User: The target is a DUF4440 domain-containing protein from Flavobacteriia.

Target sequence: MSNKLIKLLTVFLFSCFLTNAQESDKKDYPLKADVETIDGIIKAYYEIISGPAGEPINFQRDKSLHYENALILFSGTDNDKIYNDIVNVFDFHKNSAKTKPGIWEYEIERDTHQYGNIANVWSTFGVKEKVDGTFKAKGISSVQLYHDGNRWWILSWLTQSEKTDSLTKK

Starting minibinder: SDPLEQTPEFQEGFKEFLERVREYAPEEDKEKFDSMSDEEKKELFQPMLRRYYLTGHPSFLFLAIYKLGKL

Folding the sequences together gives this model.
Amino acid sequence: MSNKLIKLLTVFLFSCFLTNAQESDKKDYPLKADVETIDGIIKAYYEIISGPAGEPINFQRDKSLHYENALILFSGTDNDKIYNDIVNVFDFHKNSAKTKPGIWEYEIERDTHQYGNIANVWSTFGVKEKVDGTFKAKGISSVQLYHDGNRWWILSWLTQSEKTDSLTKK
Amino acid sequence: SDPLEQTPEFQEGFKEFLERVREYAPEEDKEKFDSMSDEEKKELFQPMLRRYYLTGHPSFLFLAIYKLGKL
């Protein structure tokens, strides 16, 4: 074997070894309880995104819930103009895999509509910036889900919220 | 100008918001943030603070950080 061929084989084997080592260090996601039911996947999401400032989210668990190109839409109205901010879930959350501001998002109630392998969840949520504080906002997420024959997936989140103060003025 | 943006509370809040954007931005984006003029920062980030004030939802801070990364 020539020295060039030996070097080529060594680099190839080393690259494969590193790839396999990285994969063996991954946690076993998805967790069965997270994806076997609609209730499980929705509860898992709210658990994942909540936490104190400086604590990262479990990004691998988050990725395990969502279709690769899943979207979040943030909609609202400002002085009679509608805004819609649309992001890819993985791209939006990747920064929170290192650090994040403090946020606690809790589901207050939910209405689920399912037909076969498709579902929508109309999820009412509240948001705090401090775990022992009052809700700063409340809103609705319209969550689209599908079952692929083995498990549930989240396809999208359409969300709109309002300050709790504005809700209590009326 | 919009009355909300003229209040002392909003103006003080905007300075704090910019500090939080920089604090939580990925390290690779902090030099980009620091190179922005005050006018550039206002154009990009003031709408995010407005939406945060209108909705109460902290995700508009996360969205500001996301938009910084897309520059």
């Amino acid at each position: 074997m020539s020295n060039k061929l030996i070097k080529l084989l060594t680099v190839f084997l080393f690259s494969c070894f590193l790839t396999n080592a990285q994969e063996s260090d991954k946690k076993d996601y998805p967790l069965k309880a997270d994806v076997e039911t609609i209730d499980g996947i929705i509860k898992a999401y709210y658990e994942i995104i909540s936490g104190p400032a400086g604590e990262p989210i479990n990004f691998q668990r988050d990725k395990s819930l969502h279709y690769e190109n899943a979207l979040i839409l943030f909609s609202g109205t400002d002085n009679d103009k509608i805004y819609n901010d649309i992001v890819n879930v993985f791209d939006f959350h990747k920064n929170s895999a290192k650090t994040k501001p403090g946020i606690w998002e809790y589901e207050i109630e939910r209405d689920t509509h399912q037909y076969g392998n498709i579902a929508n969840v109309w999820s009412t949520f509240g948001v705090k910036e401090k775990v022992d504080g009052t809700f700063k906002a409340k809103g609705i997420s319209s969550v689209q889900l599908y079952h692929d024959g083995n498990r549930w997936w989240i396809l999208s989140w359409l969300t709109q919220s309002e300050k709790t103060d504005s809700l209590t003025k009326k | 100008s919009d009355p909300l943006e003229q209040t002392p509370e909003f103006q003080e809040g905007f300075k704090e918001f910019l500090e939080r954007v920089r604090e939580y931005a990925p390290e690779e984006d902090k030099e980009k943030f620091d190179s922005m003029s005050d006018e550039e920062k206002k154009e990009l980030f003031q709408p995010m603070l407005r939406r945060y004030y209108l909705t109460g939802h902290p995700s508009f801070l996360f969205l500001a950080i996301y938009k910084l990364g897309k520059l």

All structures and binding changes here come from a model's assessment of each predicted interface, not from measurement.

Does the binder mutant L54->M/L61->G enhance binding?

Model: No, predicted binding is diminished, so the starting design remains the incumbent, the best so far. M54 rests against target D78 as leucine does, but G61 gives up the contact with target P101, and the binder shifts. Glycine removes a nonpolar side chain and may loosen helix 4, though the two substitutions are not tested separately.

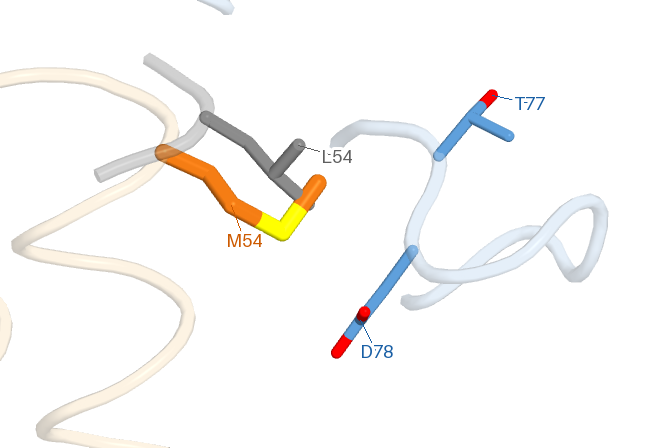
L54->M beside target T77 and D78, with the old side chain gray, the new one orange and target residues blue. Throughout, dashed lines are the polar contacts of just the one model drawn; the text goes by what most predictions agree on, which may be fewer bonds.

User: Is Y52->M a stronger or weaker binder than the incumbent?

Model: Neither; it is predicted to bind equivalently and is not kept. In helix 3, Y52 hydrogen-bonds to target E129, whereas methionine finds no lasting partner. That bond seems dispensable, or is offset as binder F62 gains contact with target S96 and T99.

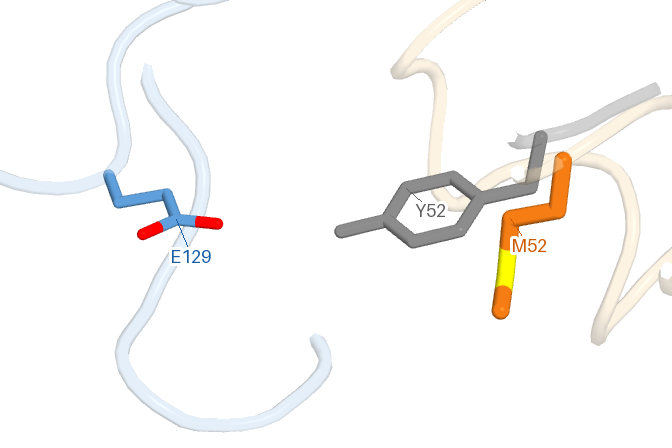
Y52->M beside target E129.

User: Is binding increased, decreased or unchanged with L54->M/F62->Y?

Model: Decreased in the prediction, so the incumbent stays. M54 still touches target D78. Y62, in helix 4, keeps target F92 and P101, trades I103 for K100, and hydrogen-bonds to the P101 backbone. A hydroxyl may suit this largely nonpolar patch poorly, but L54->M appears in both weaker mutants and could also be responsible.

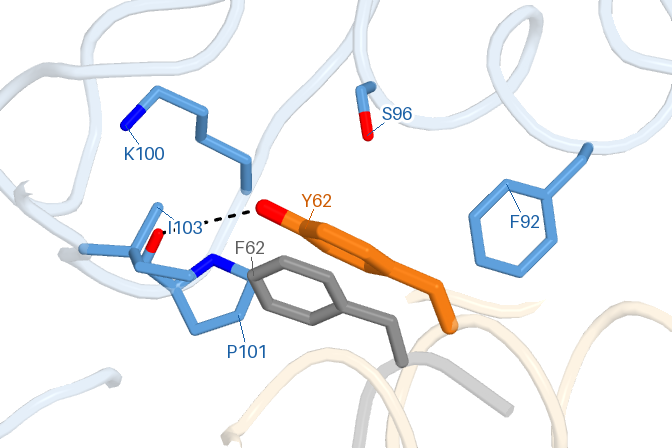
F62->Y among target F92, S96, K100, P101 and I103.

User: Does F62->W gain or lose affinity?

Model: Neither gain nor loss is predicted, and F62 stays. Tryptophan holds target F92 and reaches S96, but leaves P101 and I103. The larger ring appears to exchange contacts without improving the fit.

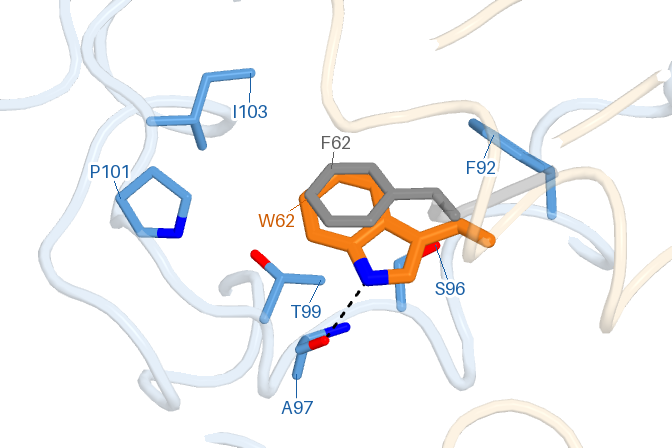
F62->W among target F92, S96, P101 and I103.

User: I only want mutants that improve binding. Does Y53->E/L61->F qualify?

Model: It doesn't; predicted binding is flat, so neither substitution is kept. Position 53, in helix 3, hydrogen-bonds to target K163 through its backbone, which glutamate does too. F61 loses leucine's contact with target P101, suggesting that this contact is not essential.

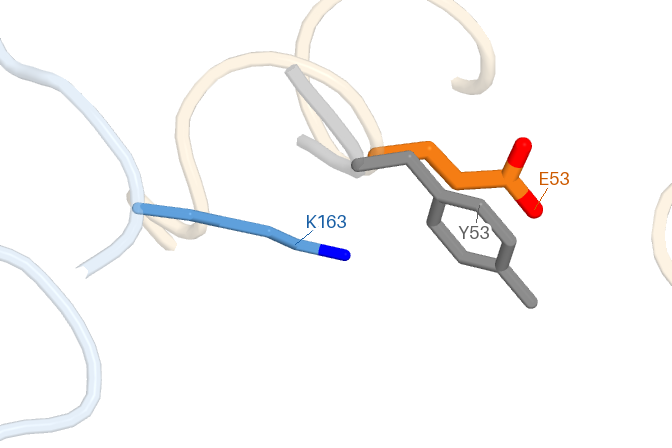
Y53->E beside target K163.

User: Briefly: R51->V and binding?

Model: It impairs predicted binding and is dropped. R51, in helix 3, lies against target Y83 and forms a salt bridge with D85. Valine touches target Y83 and G76 but cannot pair with the acid. The binder also shifts, and its T55 loses a backbone hydrogen bond to target K163, so the arginine probably helps set the binding orientation.

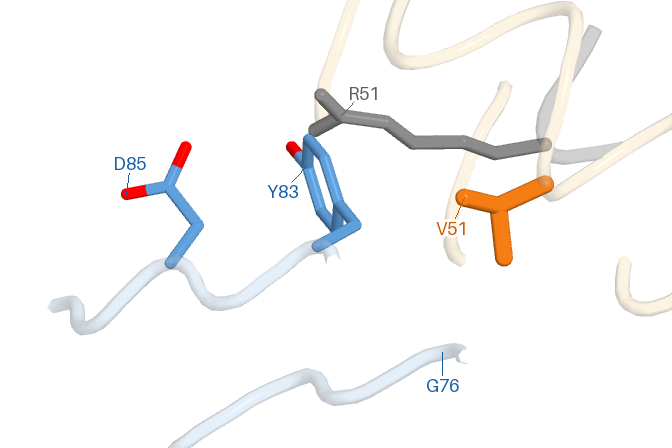
R51->V among target G76, Y83 and D85.

User: Is binding enhanced by P58->R/Y66->R?

Model: No, it is predicted to be greatly diminished, and the incumbent stands. In helix 4, P58 nestles against target I103, V127 and E129, while Y66 covers target V87, D91 and F92. R58 instead touches target P101 and pairs with E129; R66 keeps target V87 and pairs with D91. The new salt bridges apparently cannot repay the lost nonpolar packing, though each substitution's share is unknown.

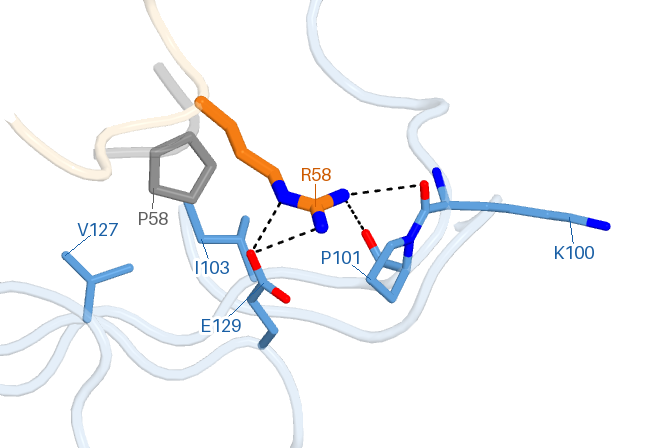
P58->R among target P101, I103, V127 and E129.

User: Which describes Y53->F, a stronger binder or a weaker one?

Model: A stronger binder, by prediction, and it becomes the incumbent. Removing the hydroxyl preserves the backbone hydrogen bond to target K163. Elsewhere, binder D2 no longer sits close to the like-charged target D78. That may ease repulsion, but the contacts at position 53 itself do not explain the gain.

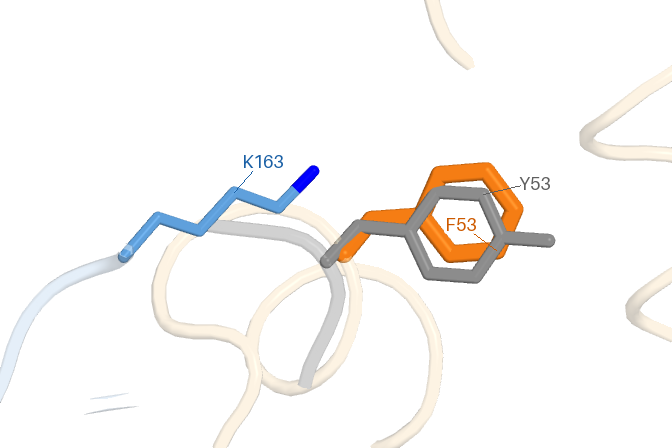
Y53->F beside target K163.

User: How would you classify the effect of M48->Y/F62->L on binding?

Model: Increased, in the model, so both join F53 in the new incumbent. In helix 3, M48 only grazes target D85, whereas tyrosine settles against it. L62 retains target F92, P101 and I103 while releasing K100, and binder Y66 gains a hydrogen bond to target D91. Leucine seems sufficient for the nonpolar patch, but either substitution could supply the benefit.

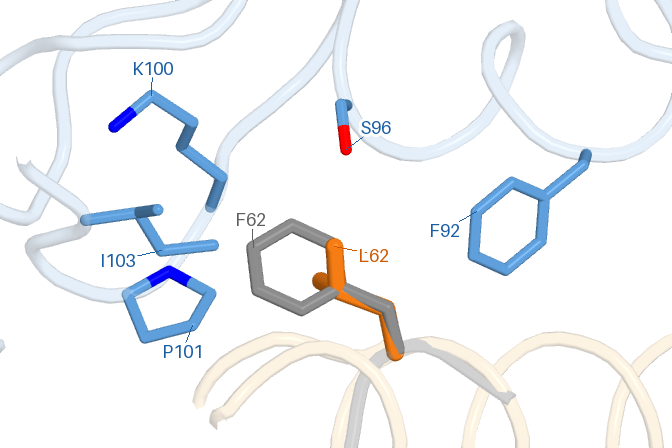
F62->L among target F92, S96, K100, P101 and I103.

User: Does E19->A/S35->N lose or gain affinity relative to that incumbent?

Model: Neither; computed affinity is about the same, and the pair is left out. These positions, in helices 1 and 2, make no persistent target contact before or after, which fits the result.

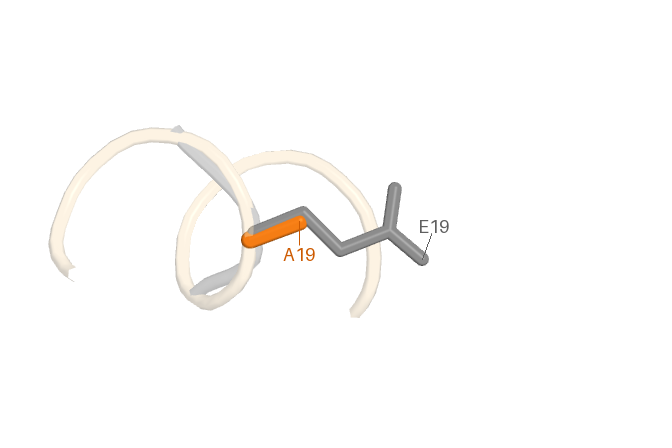
E19->A, with no target residue near enough to draw.

User: Does Q11->K qualify as an improvement?

Model: It doesn't; modelled binding is level, so Q11 stays. Neither glutamine nor lysine engages the target steadily from this spot in helix 1, leaving the added charge without a partner there.

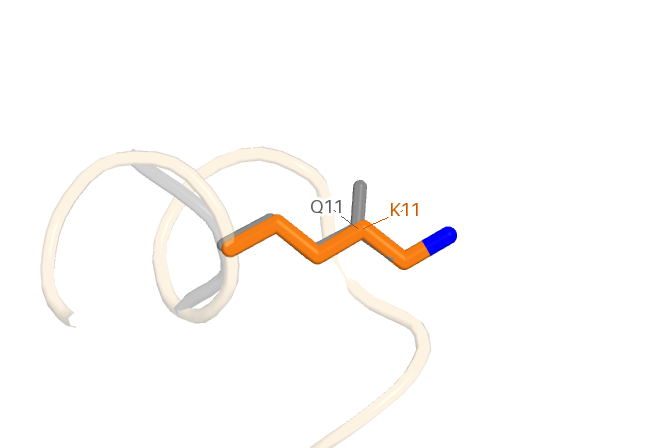
Q11->K, with no target residue close enough to show.

User: In short, what does F60->I do to binding?

Model: It impairs it, according to the prediction, and F60 is retained. The phenylalanine in helix 4 lies against target F74 and Y83, while isoleucine holds neither. Binder S59 also loses target F74, and binder Y52 stops resting on target E129. The shorter, branched side chain probably lacks the reach and flat face these aromatic residues favor.

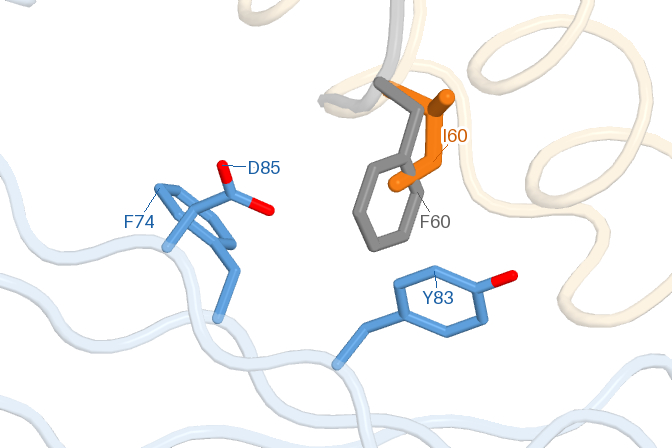
F60->I among target F74, Y83 and D85.

User: Does L54->K/L62->M enhance binding?

Model: No, predicted binding is essentially unaltered, and neither is adopted. K54 stays against target D78 and adds a backbone hydrogen bond with target K163. M62 meets target F92, P101 and I103 just as leucine does, so this patch seems to accept another flexible nonpolar side chain.

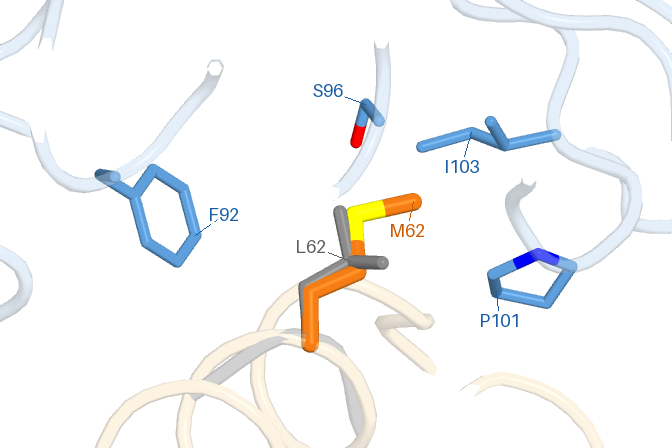
L62->M among target F92, S96, P101 and I103.

User: Is D29->N stronger or weaker than the incumbent?

Model: Neither; it is expected to bind equivalently, so D29 remains. This helix 2 position has no stable target contact with either side chain, and removing its charge appears to matter little.

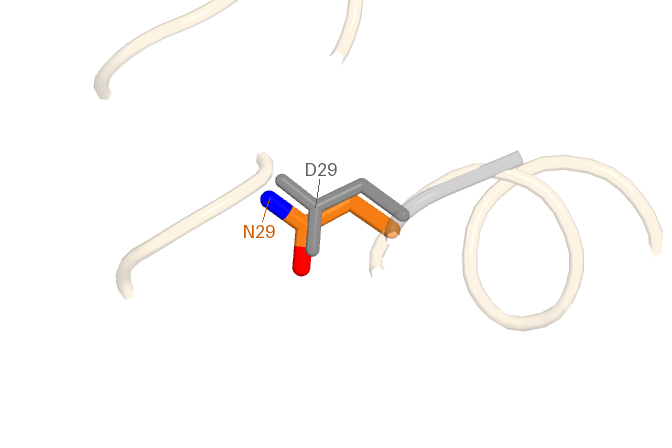
D29->N, with no target residue within drawing range.

User: Does R51->V/L63->M leave binding increased, decreased or unchanged?

Model: Decreased, as modelled, and the incumbent holds. V51 keeps target Y83 but forfeits the D85 salt bridge. M63, in helix 4, keeps target F74, D85 and F92 and adds V87. Meanwhile binder F60 loses target Y83, and binder K70 approaches the like-charged target K94. R51->V is the likelier cause, since it also lowers predicted binding alone.

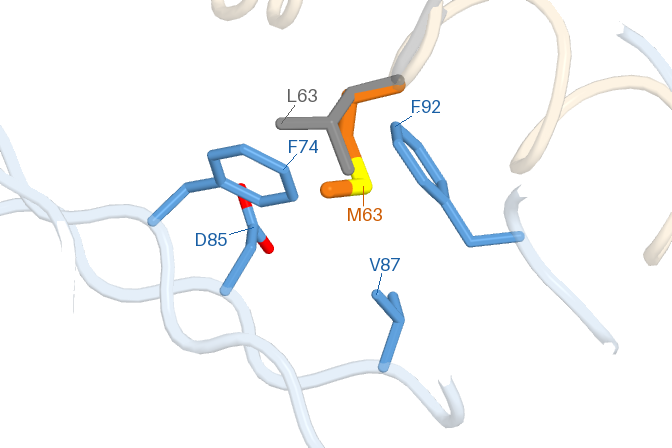
L63->M among target F74, D85, V87 and F92.

User: Which design is best overall?

Model: The incumbent carrying M48->Y/Y53->F/F62->L. It is predicted to bind far better than the starting design, and its interface is modelled with confidence.

Final sequence: SDPLEQTPEFQEGFKEFLERVREYAPEEDKEKFDSMSDEEKKELFQPYLRRYFLTGHPSFLLLAIYKLGKL

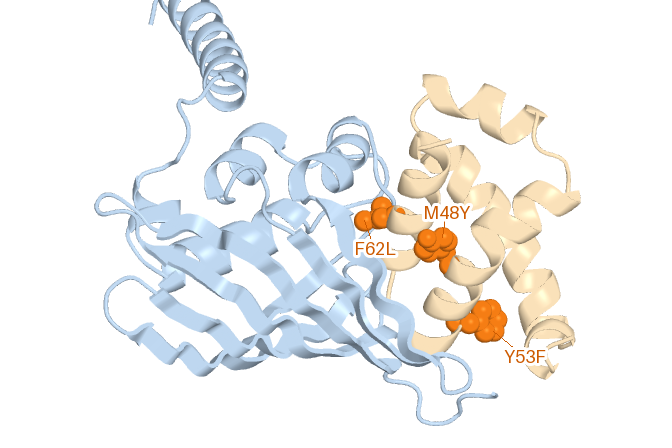
The whole final complex, with the target pale blue, the binder pale orange and the side chains from M48->Y/Y53->F/F62->L as orange spheres.

User: What does this target want from a binder?

Model: The predictions favor nonpolar packing from helix 4, supported by polar contacts from helix 3. That means an aromatic ring at binder position 60 against target F74 and Y83, and arginine at 51 to pair with target D85. Binder P58 and Y66, tested only together, are worth keeping over target I103/V127 and V87/F92, respectively.

At binder position 62, a medium-sized nonpolar side chain suits target F92, P101 and I103. Leucine is favored there in combination with tyrosine at 48, while extra bulk brings no predicted gain. Phenylalanine is favored over tyrosine at 53, for reasons the contacts leave unclear.

The predictions argue against short, branched replacements at 51 or 60, and against trading the packing at both 58 and 66 for salt bridges. They also disfavor M54 combined with either G61 or Y62, and show no benefit from the substitutions tried away from the interface.